The target is an archaeal peptidyl-tRNA hydrolase.

Target sequence: MNSADDEIKFVVVVRKDLGMGVGKIAGQVGHACSTVVWENPDRVANWFKYGNQKKAILKVQSESELIEIIKKAQAYGIITTIIRDAGKTQIEPNTMTCCGFGPDYSTKLDRLTGHLKLL

Starting binder: MKEETKKLFDLAIELVKKGDDKAPAVFYRLLEESPLSEEDKERLKKLYDKWFEENQDKFTRKI

Co-folded model of the target and the binder:
């Protein structure tokens, strides 16, 4: 039984430096979650079935920090779901607000994001 | 070793020209696993930055 030691989670990394209010952050994280499910039904099936939709919401303090994590994720073949704001909510248009990583095995994701703090 | 690194470097150049989604994995192998000069590392990072800037639309949602 290989499922007992495997934990599947979805990680969203949020740009804390943008000063978004809690409702805006929740919406942006929601966009990442709904997008990954809509666009990747086969890849997320085990996250639903066996992972209980586990999520970790983490933070970074700059766009360049987030971009470096995205580059590594793409090199590892981890799904990246980049959210850019359309500019209707008081931050500049096209601002990268957060990125979803996975869903994937926690060990793999922790090599990527394990140094980051919880939001 | 040297020939394998050169082949991988040439592959990275080709993948960037094509906009191929395998470019990140090859860049990672070169940067992390290959003995490169500082000058070659900088060339590779610039090449990867170009690929990254040109190929993120498919991973991005504007909402």
């Amino acid at each position: 039984m290989n499922s007992a030691d495997d934990e599947i989670k979805f990680v969203v990394v949020v740009r804390k430096d943008l000063g978004m209010g809690v409702g805006k952050i929740a919406g942006q994280v929601g966009h990442a979650c709904s997008t990954v499910v809509w666009e990747n039904p086969d890849r997320v099936a085990n996250w639903f079935k066996y992972g209980n939709q586990k999520k970790a919401i983490l933070k970074v303090q700059s766009e360049s920090e987030l971009i470096e994590i995205i580059k590594k994720a793409q090199a590892y073949g981890i799904i990246t779901t980049i959210i850019r704001d359309a500019g209707k909510t008081q931050i500049e248009p096209n601002t990268m607000t957060c990125c979803g990583f996975g869903p994937d095995y926690s060990t793999k994701l922790d090599r990527l994001t394990g140094h980051l703090k919880l939001l | 070793m040297k020939e394998e690194t050169k082949k991988l470097f040439d592959l990275a150049i080709e993948l960037v020209k094509k906009g191929d989604d395998k470019a990140p994995a090859v860049f990672y192998r070169l940067l992390e696993e290959s003995p490169l000069s500082e000058e070659d590392k900088e060339r590779l990072k610039k090449l990867y930055d170009k690929w990254f800037e040109e190929n993120q639309d498919k991973f991005t949602r504007k909402i």

Every structure and binding outcome here is a computer prediction, and none has been measured in the lab.

## Mutant 1: A25I+F52W+T60I

Which way does predicted affinity move with A25I+F52W+T60I? Sharply downward. In the starting binder, F52 on helix 3 rests against the target's I67, I70 and K71. Strand residue T60 lies against target I82 and R84, while A25 on helix 2 grazes target A75. Larger side chains may crowd these sites, but the mutant has no reliable bound structure in which to check.

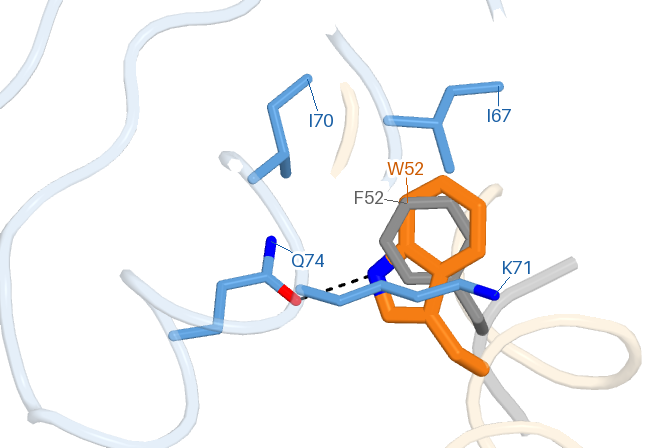
F52W near target I67, I70, K71 and Q74, with the old side chain gray, the new one orange and target residues blue. Here and below, any dashes link polar atoms that lie close in one sampled model; the discussion ignores those that don't recur across predictions.

## Mutant 2: A25V+F59L

Is the binder predicted to bind better with A25V+F59L? No, worse. F59, at the end of helix 3, leans on target Q74 and makes a backbone hydrogen bond to target I82. Leucine gives up the flat aromatic ring, while valine adds bulk near target A75. Either could matter, and the mutant's placement is uncertain.

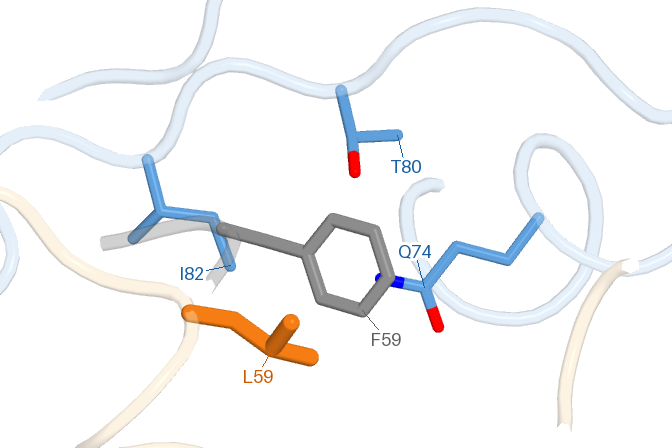
F59L beside target Q74, T80 and I82.

## Mutant 3: Q56E+R61M+K62R

Does Q56E+R61M+K62R damage predicted binding? It doesn't; binding improves, and this becomes the best design so far.

On helix 3, Q56 hydrogen-bonds to target Q74, whereas the negatively charged E56 forms a salt bridge with target R84 and touches I82. On the strand, R61M gives up a salt bridge to target E39, keeps its contact with T35 and adds one with I83, a natural partner for oily methionine. K62 simply rests on target N94, while R62 hydrogen-bonds to it and lies along target R84 despite their shared positive charge. No single replacement can take the credit, and all three carry forward.

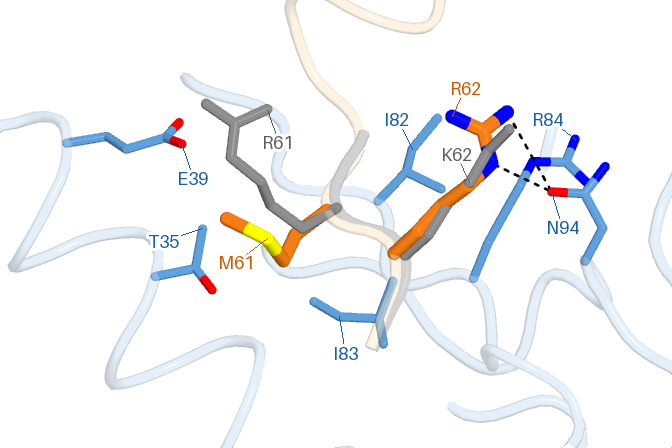
R61M and K62R among target T35, E39, I82, I83, R84 and N94.

## Mutant 4: E32V+T60Y

Does E32V+T60Y strengthen the binder's modelled hold? No, it gets much weaker, and no dependable complex emerges. E32 on helix 2 has no lasting target contact to lose, but T60 sits against target I82 and R84. A bulky tyrosine may not fit there, though its effect is not isolated.

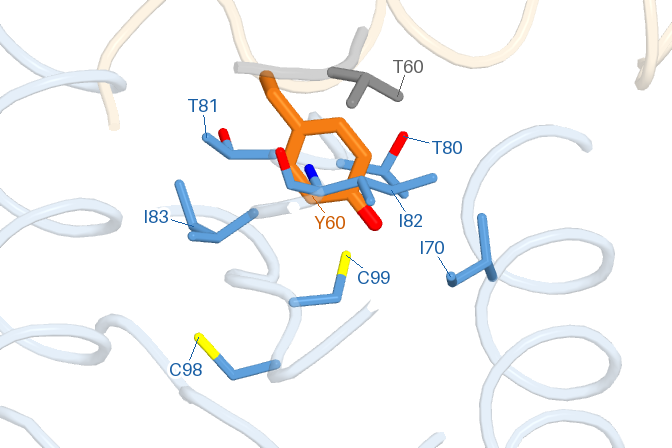
T60Y overlaid on the earlier design's pose, near target I70 and T80 through I83.

## Mutant 5: E56L+R62F

Does E56L+R62F cost us anything in predicted binding? Yes, a great deal. Leucine cannot make E56's salt bridge to target R84, and phenylalanine lacks the polar groups with which R62 can hydrogen-bond to target N94. Losing that chemistry is a plausible cause, although the new binding arrangement is unresolved.

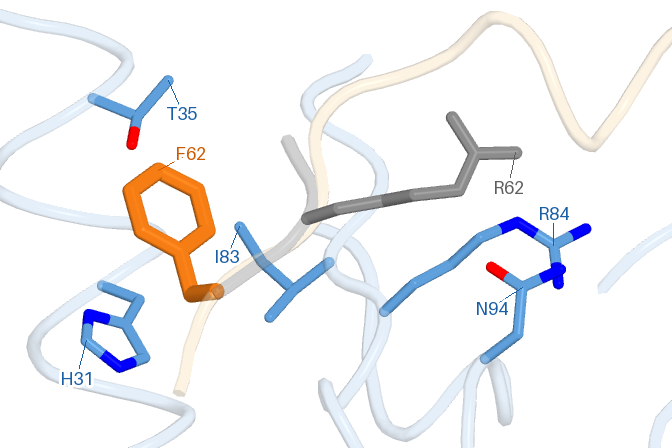
R62F with target H31, T35, I83, R84 and N94.

## Mutant 6: Y48Q+E56H+I63H

How would Y48Q+E56H+I63H change the interaction? It is predicted to weaken it severely. Beforehand, Y48 on helix 3 lies against target K71 and hydrogen-bonds to Q74, E56 pairs with target R84, and the terminal I63 rests on target H31. The mutant removes an aromatic ring, a negative charge and an aliphatic contact together, and cannot be placed reliably.

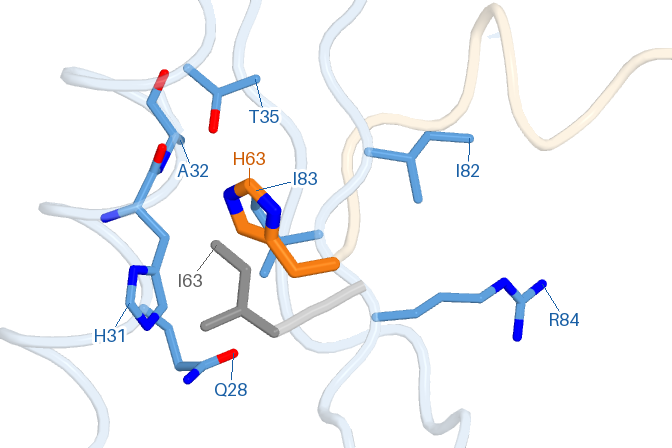
I63H overlaid on the earlier design's pose, near target Q28, H31, T35 and R84.

## Mutant 7: E32F+R62N

Where does computed affinity go with E32F+R62N? Down. F32 reaches target A75 and Y76, where E32 makes no steady contact. The short N62, however, only brushes target R84, A86 and N94, losing arginine's packing and hydrogen bond. The gain on helix 2 may be too little to offset the loss on the strand.

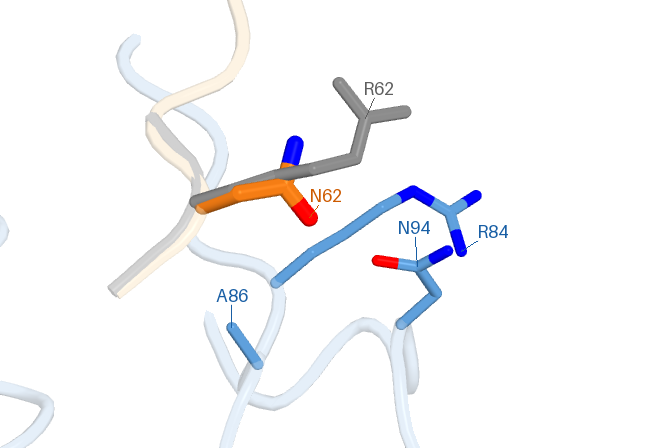
R62N beside target R84, A86 and N94.

## Mutant 8: E32Y+Y48N+R62T

Should we expect better binding with E32Y+Y48N+R62T? No, the prediction is far worse. Y48 normally meets target K71 and Q74, and R62 meets target R84 and N94. Their shorter replacements probably struggle to span those gaps. Without a trustworthy complex, the role of the new tyrosine on helix 2 stays unknown.

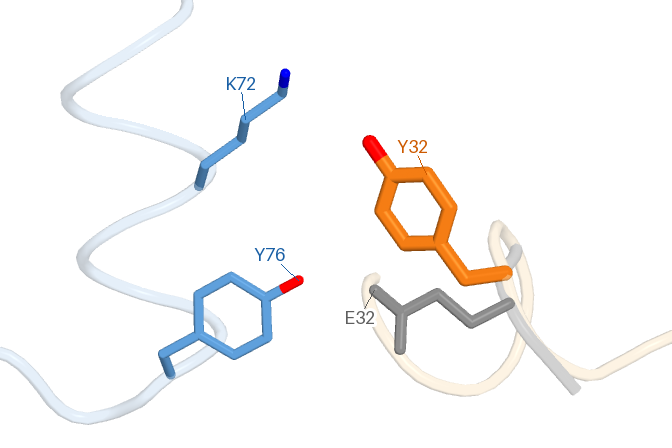
E32Y overlaid on the earlier design's pose, near target K72 and Y76.

## Mutant 9: Y28L+R62E

Does Y28L+R62E harm modelled binding? It does, badly, leaving no convincing bound position. In the best design so far, Y28 on helix 2 covers target K71, K72 and A75 and hydrogen-bonds to the K72 backbone. Leucine may cover less of that surface. Glutamate at binder position 62 might seem a good match for nearby target R84, but opposite charges do not rescue this combination.

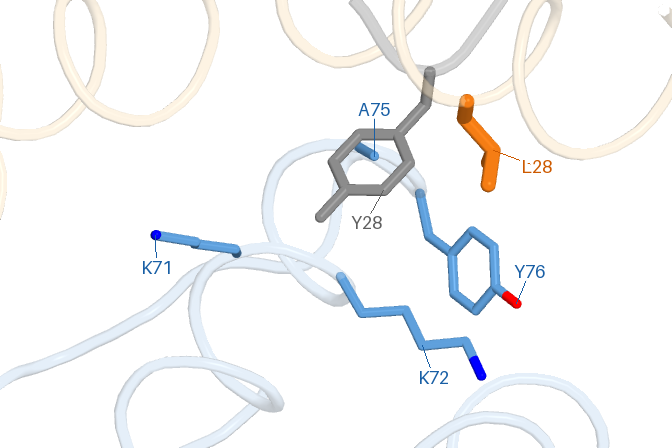
Y28L facing target K71, K72, A75 and Y76.

## Mutant 10: F27L+I63V

Does F27L+I63V tighten the predicted grip on the target? Yes, greatly, and both replacements join the best design so far.

The contacts say little about why. Neither residue at position 27 on helix 2 consistently touches the target. V63, like I63, rests on target H31 and makes backbone hydrogen bonds to R84 and A86. Elsewhere, the binder's W51 now meets target Q74, so the smaller side chains may let the binder settle a little differently.

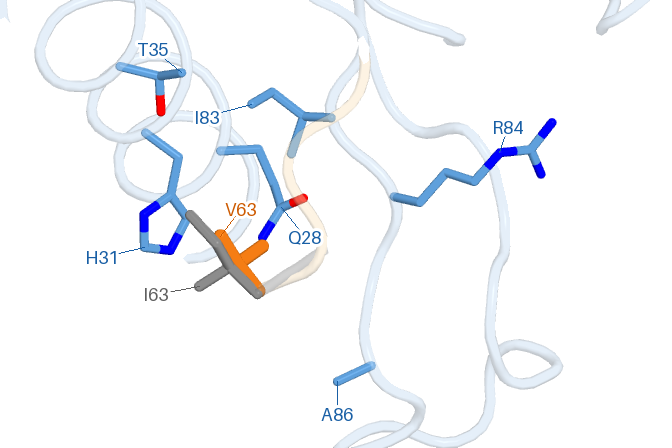
I63V among target Q28, H31, T35, I83, R84 and A86.

## Mutant 11: Y28W+R62N

Is there a price in computed binding for Y28W+R62N? Yes, a steep one. Y28 now sits on target A75 and Y76, and tryptophan shifts that contact to K72 and A75. N62 again only skims target R84 and N94, and the binder's F59 loses its packing against target Q74 and I82. Together, these changes suggest a looser fit around the strand.

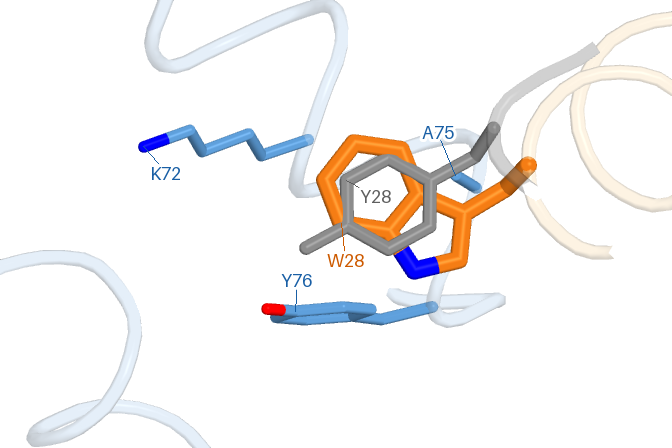
Y28W facing target K72, A75 and Y76.

## Mutant 12: Y48D+M61E

What would Y48D+M61E do to the modelled interaction? Weaken it drastically. Y48 lies against target K71 and hydrogen-bonds to its backbone, while M61 nestles against target T35 and I83. Charged groups are costly to shield from water, which may make acids a poor fit at these packing sites. There is no reliable structure to confirm it.

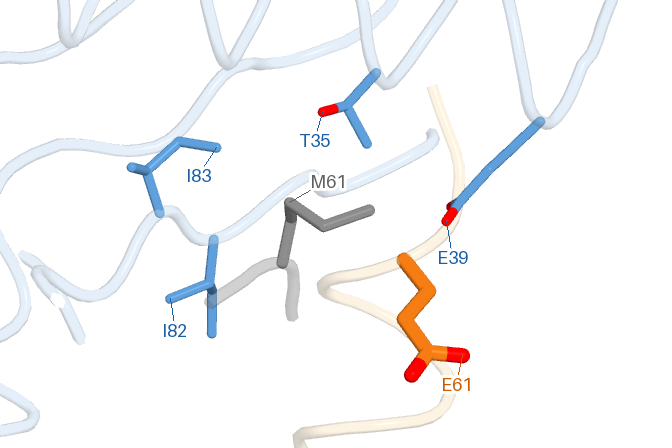
M61E overlaid on the earlier design's pose, near target T35, E39, I82 and I83.

## Mutant 13: A25D+D49E

In which direction does A25D+D49E push predicted affinity? Far downward. D49 on helix 3 forms a salt bridge with target K71, but E49, with the same charge and an extra carbon, finds no steady partner. The binder's Y48 also loses its hydrogen bond to that lysine's backbone, and F52 lifts off target I67 and K71. D25 only grazes target A75, as alanine does. Side-chain length at 49 may matter, but so may the new charge at 25.

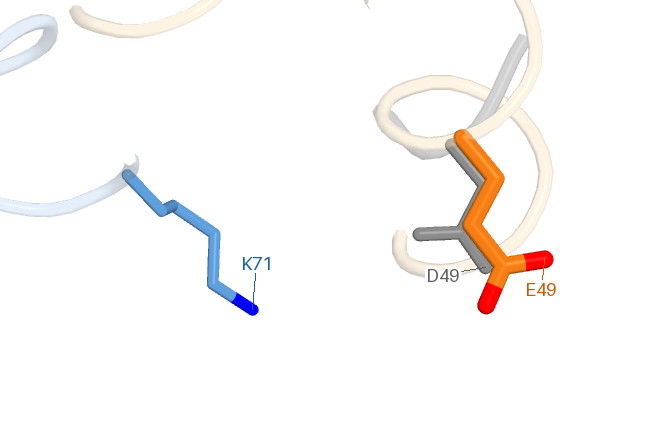
D49E beside target K71.

## Mutant 14: A25P+E56Q+V63I

Is modelled binding better with A25P+E56Q+V63I? No, much worse. P25 makes fuller contact with target A75, but proline can distort a helix. Returning to Q56 trades the salt bridge with target R84 for a hydrogen bond to Q74, while I63 keeps valine's contacts. The two reversions each undo part of an earlier improvement, so proline cannot be singled out.

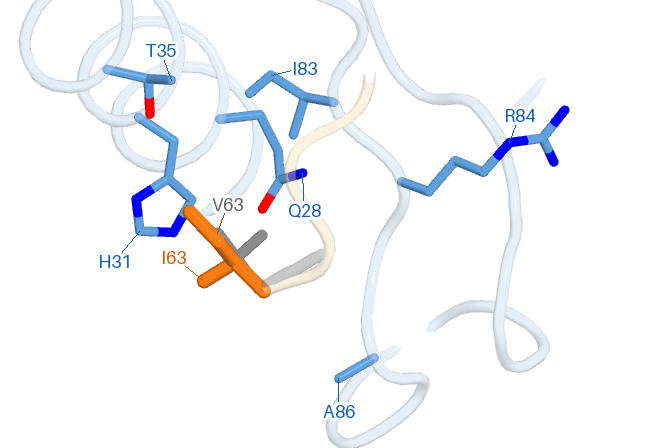
V63I among target Q28, H31, T35, I83, R84 and A86.

## Mutant 15: Y28S+D49Y+R62K

Does Y28S+D49Y+R62K hurt predicted binding? It does; binding suffers heavily. Little S28 hardly reaches target A75 and leaves Y76 behind. Y49 touches target I67 and hydrogen-bonds to E68, but forfeits the K71 salt bridge. K62 makes only glancing contact with target R84 and N94, and the binder's Y48 loses its hydrogen bond. The new contacts apparently fail to cover the losses.

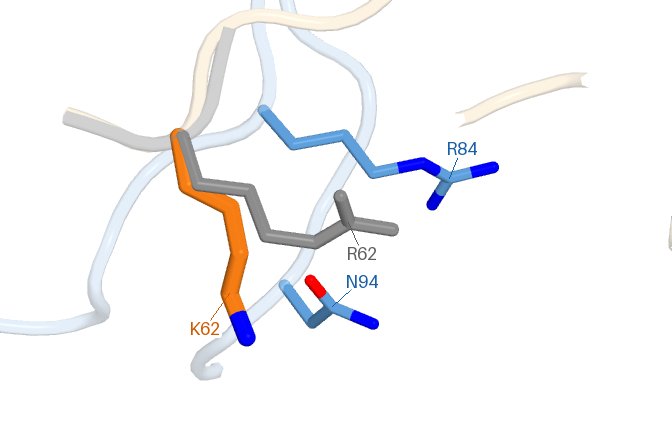
R62K beside target R84 and N94.

## Mutant 16: M61I+V63A

Is M61I+V63A expected to strengthen the hold? No, it weakens. The backbone hydrogen bonds to target I82, R84 and A86 survive, and A63 still touches target H31. I61, though, keeps target T35 while losing I83. Methionine's longer reach, valine's larger surface or both may be missed.

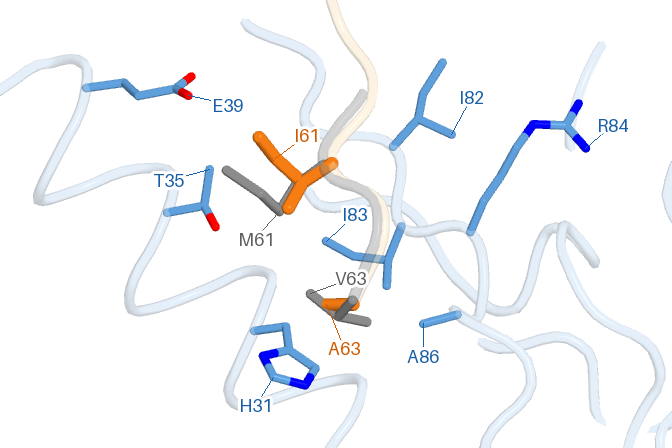
M61I and V63A with target H31, T35, I82, I83, R84 and A86.

## Mutant 17: Y28M+Y48F

Does Y28M+Y48F cost any predicted binding? No, it gains some, and both replacements are kept. M28 lies against target K72 and A75 instead of A75 and Y76, and its flexible chain may suit the nonpolar stem of that lysine. F48 stays against target K71 without tyrosine's hydrogen bond, so that bond appears dispensable here. Meanwhile, the binder's P24 regains contact with target A75, and F52 loses contact with target K71. Which replacement drives the gain is unknown.

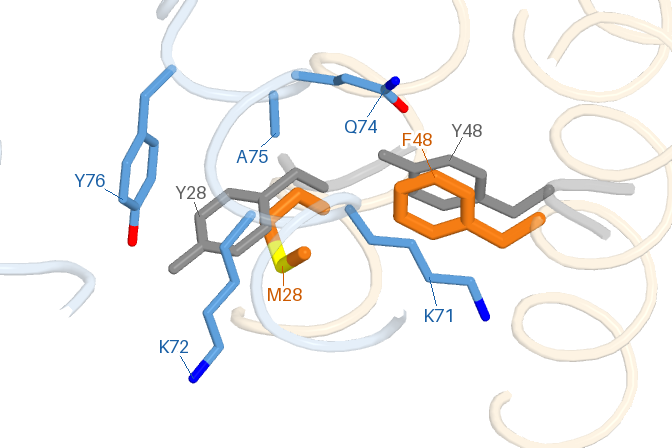
Y28M and Y48F along target K71, K72, Q74, A75 and Y76.

## What this target wants

The best design overall carries F27L+Y28M+Y48F+Q56E+R61M+K62R+I63V. It is predicted to bind far better than the start, with a confidently modelled interface.

Final binder: MKEETKKLFDLAIELVKKGDDKAPAVLMRLLEESPLSEEDKERLKKLFDKWFEENEDKFTMRV

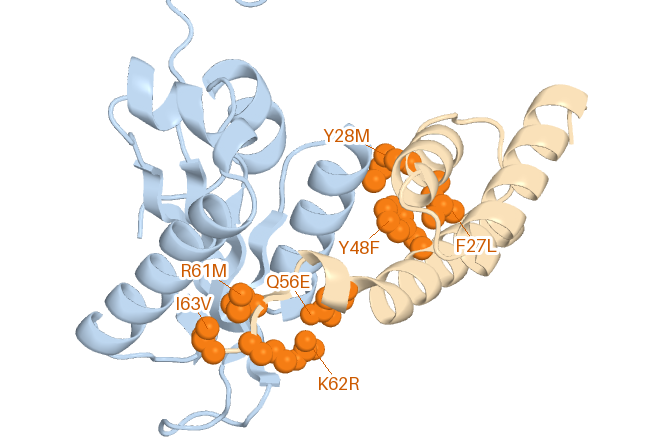
The whole final complex, with the target pale blue, the binder pale orange and side chains that differ from the start as orange spheres.

The predictions favor a binder whose tail makes backbone hydrogen bonds with target I82, R84 and A86. Along that tail, they prefer a compact threonine at 60, a long nonpolar methionine at 61 reaching target I83, arginine at 62 for target N94, and valine at 63 against target H31. Nearby, the binder's acidic E56 pairs with target R84.

Against the target helix spanning I67 to Y76, they favor mostly nonpolar packing from the binder's P24 and M28 and its aromatic F48, W51, F52 and F59, plus a short acid, D49, for target K71.

Because every mutant combines replacements, the warnings are tentative. The predictions argue against extra bulk at binder positions 25, 52 and 60, small polar residues at 48, an acid at 61, and giving up D49, E56 or R62, even for a chemically similar residue.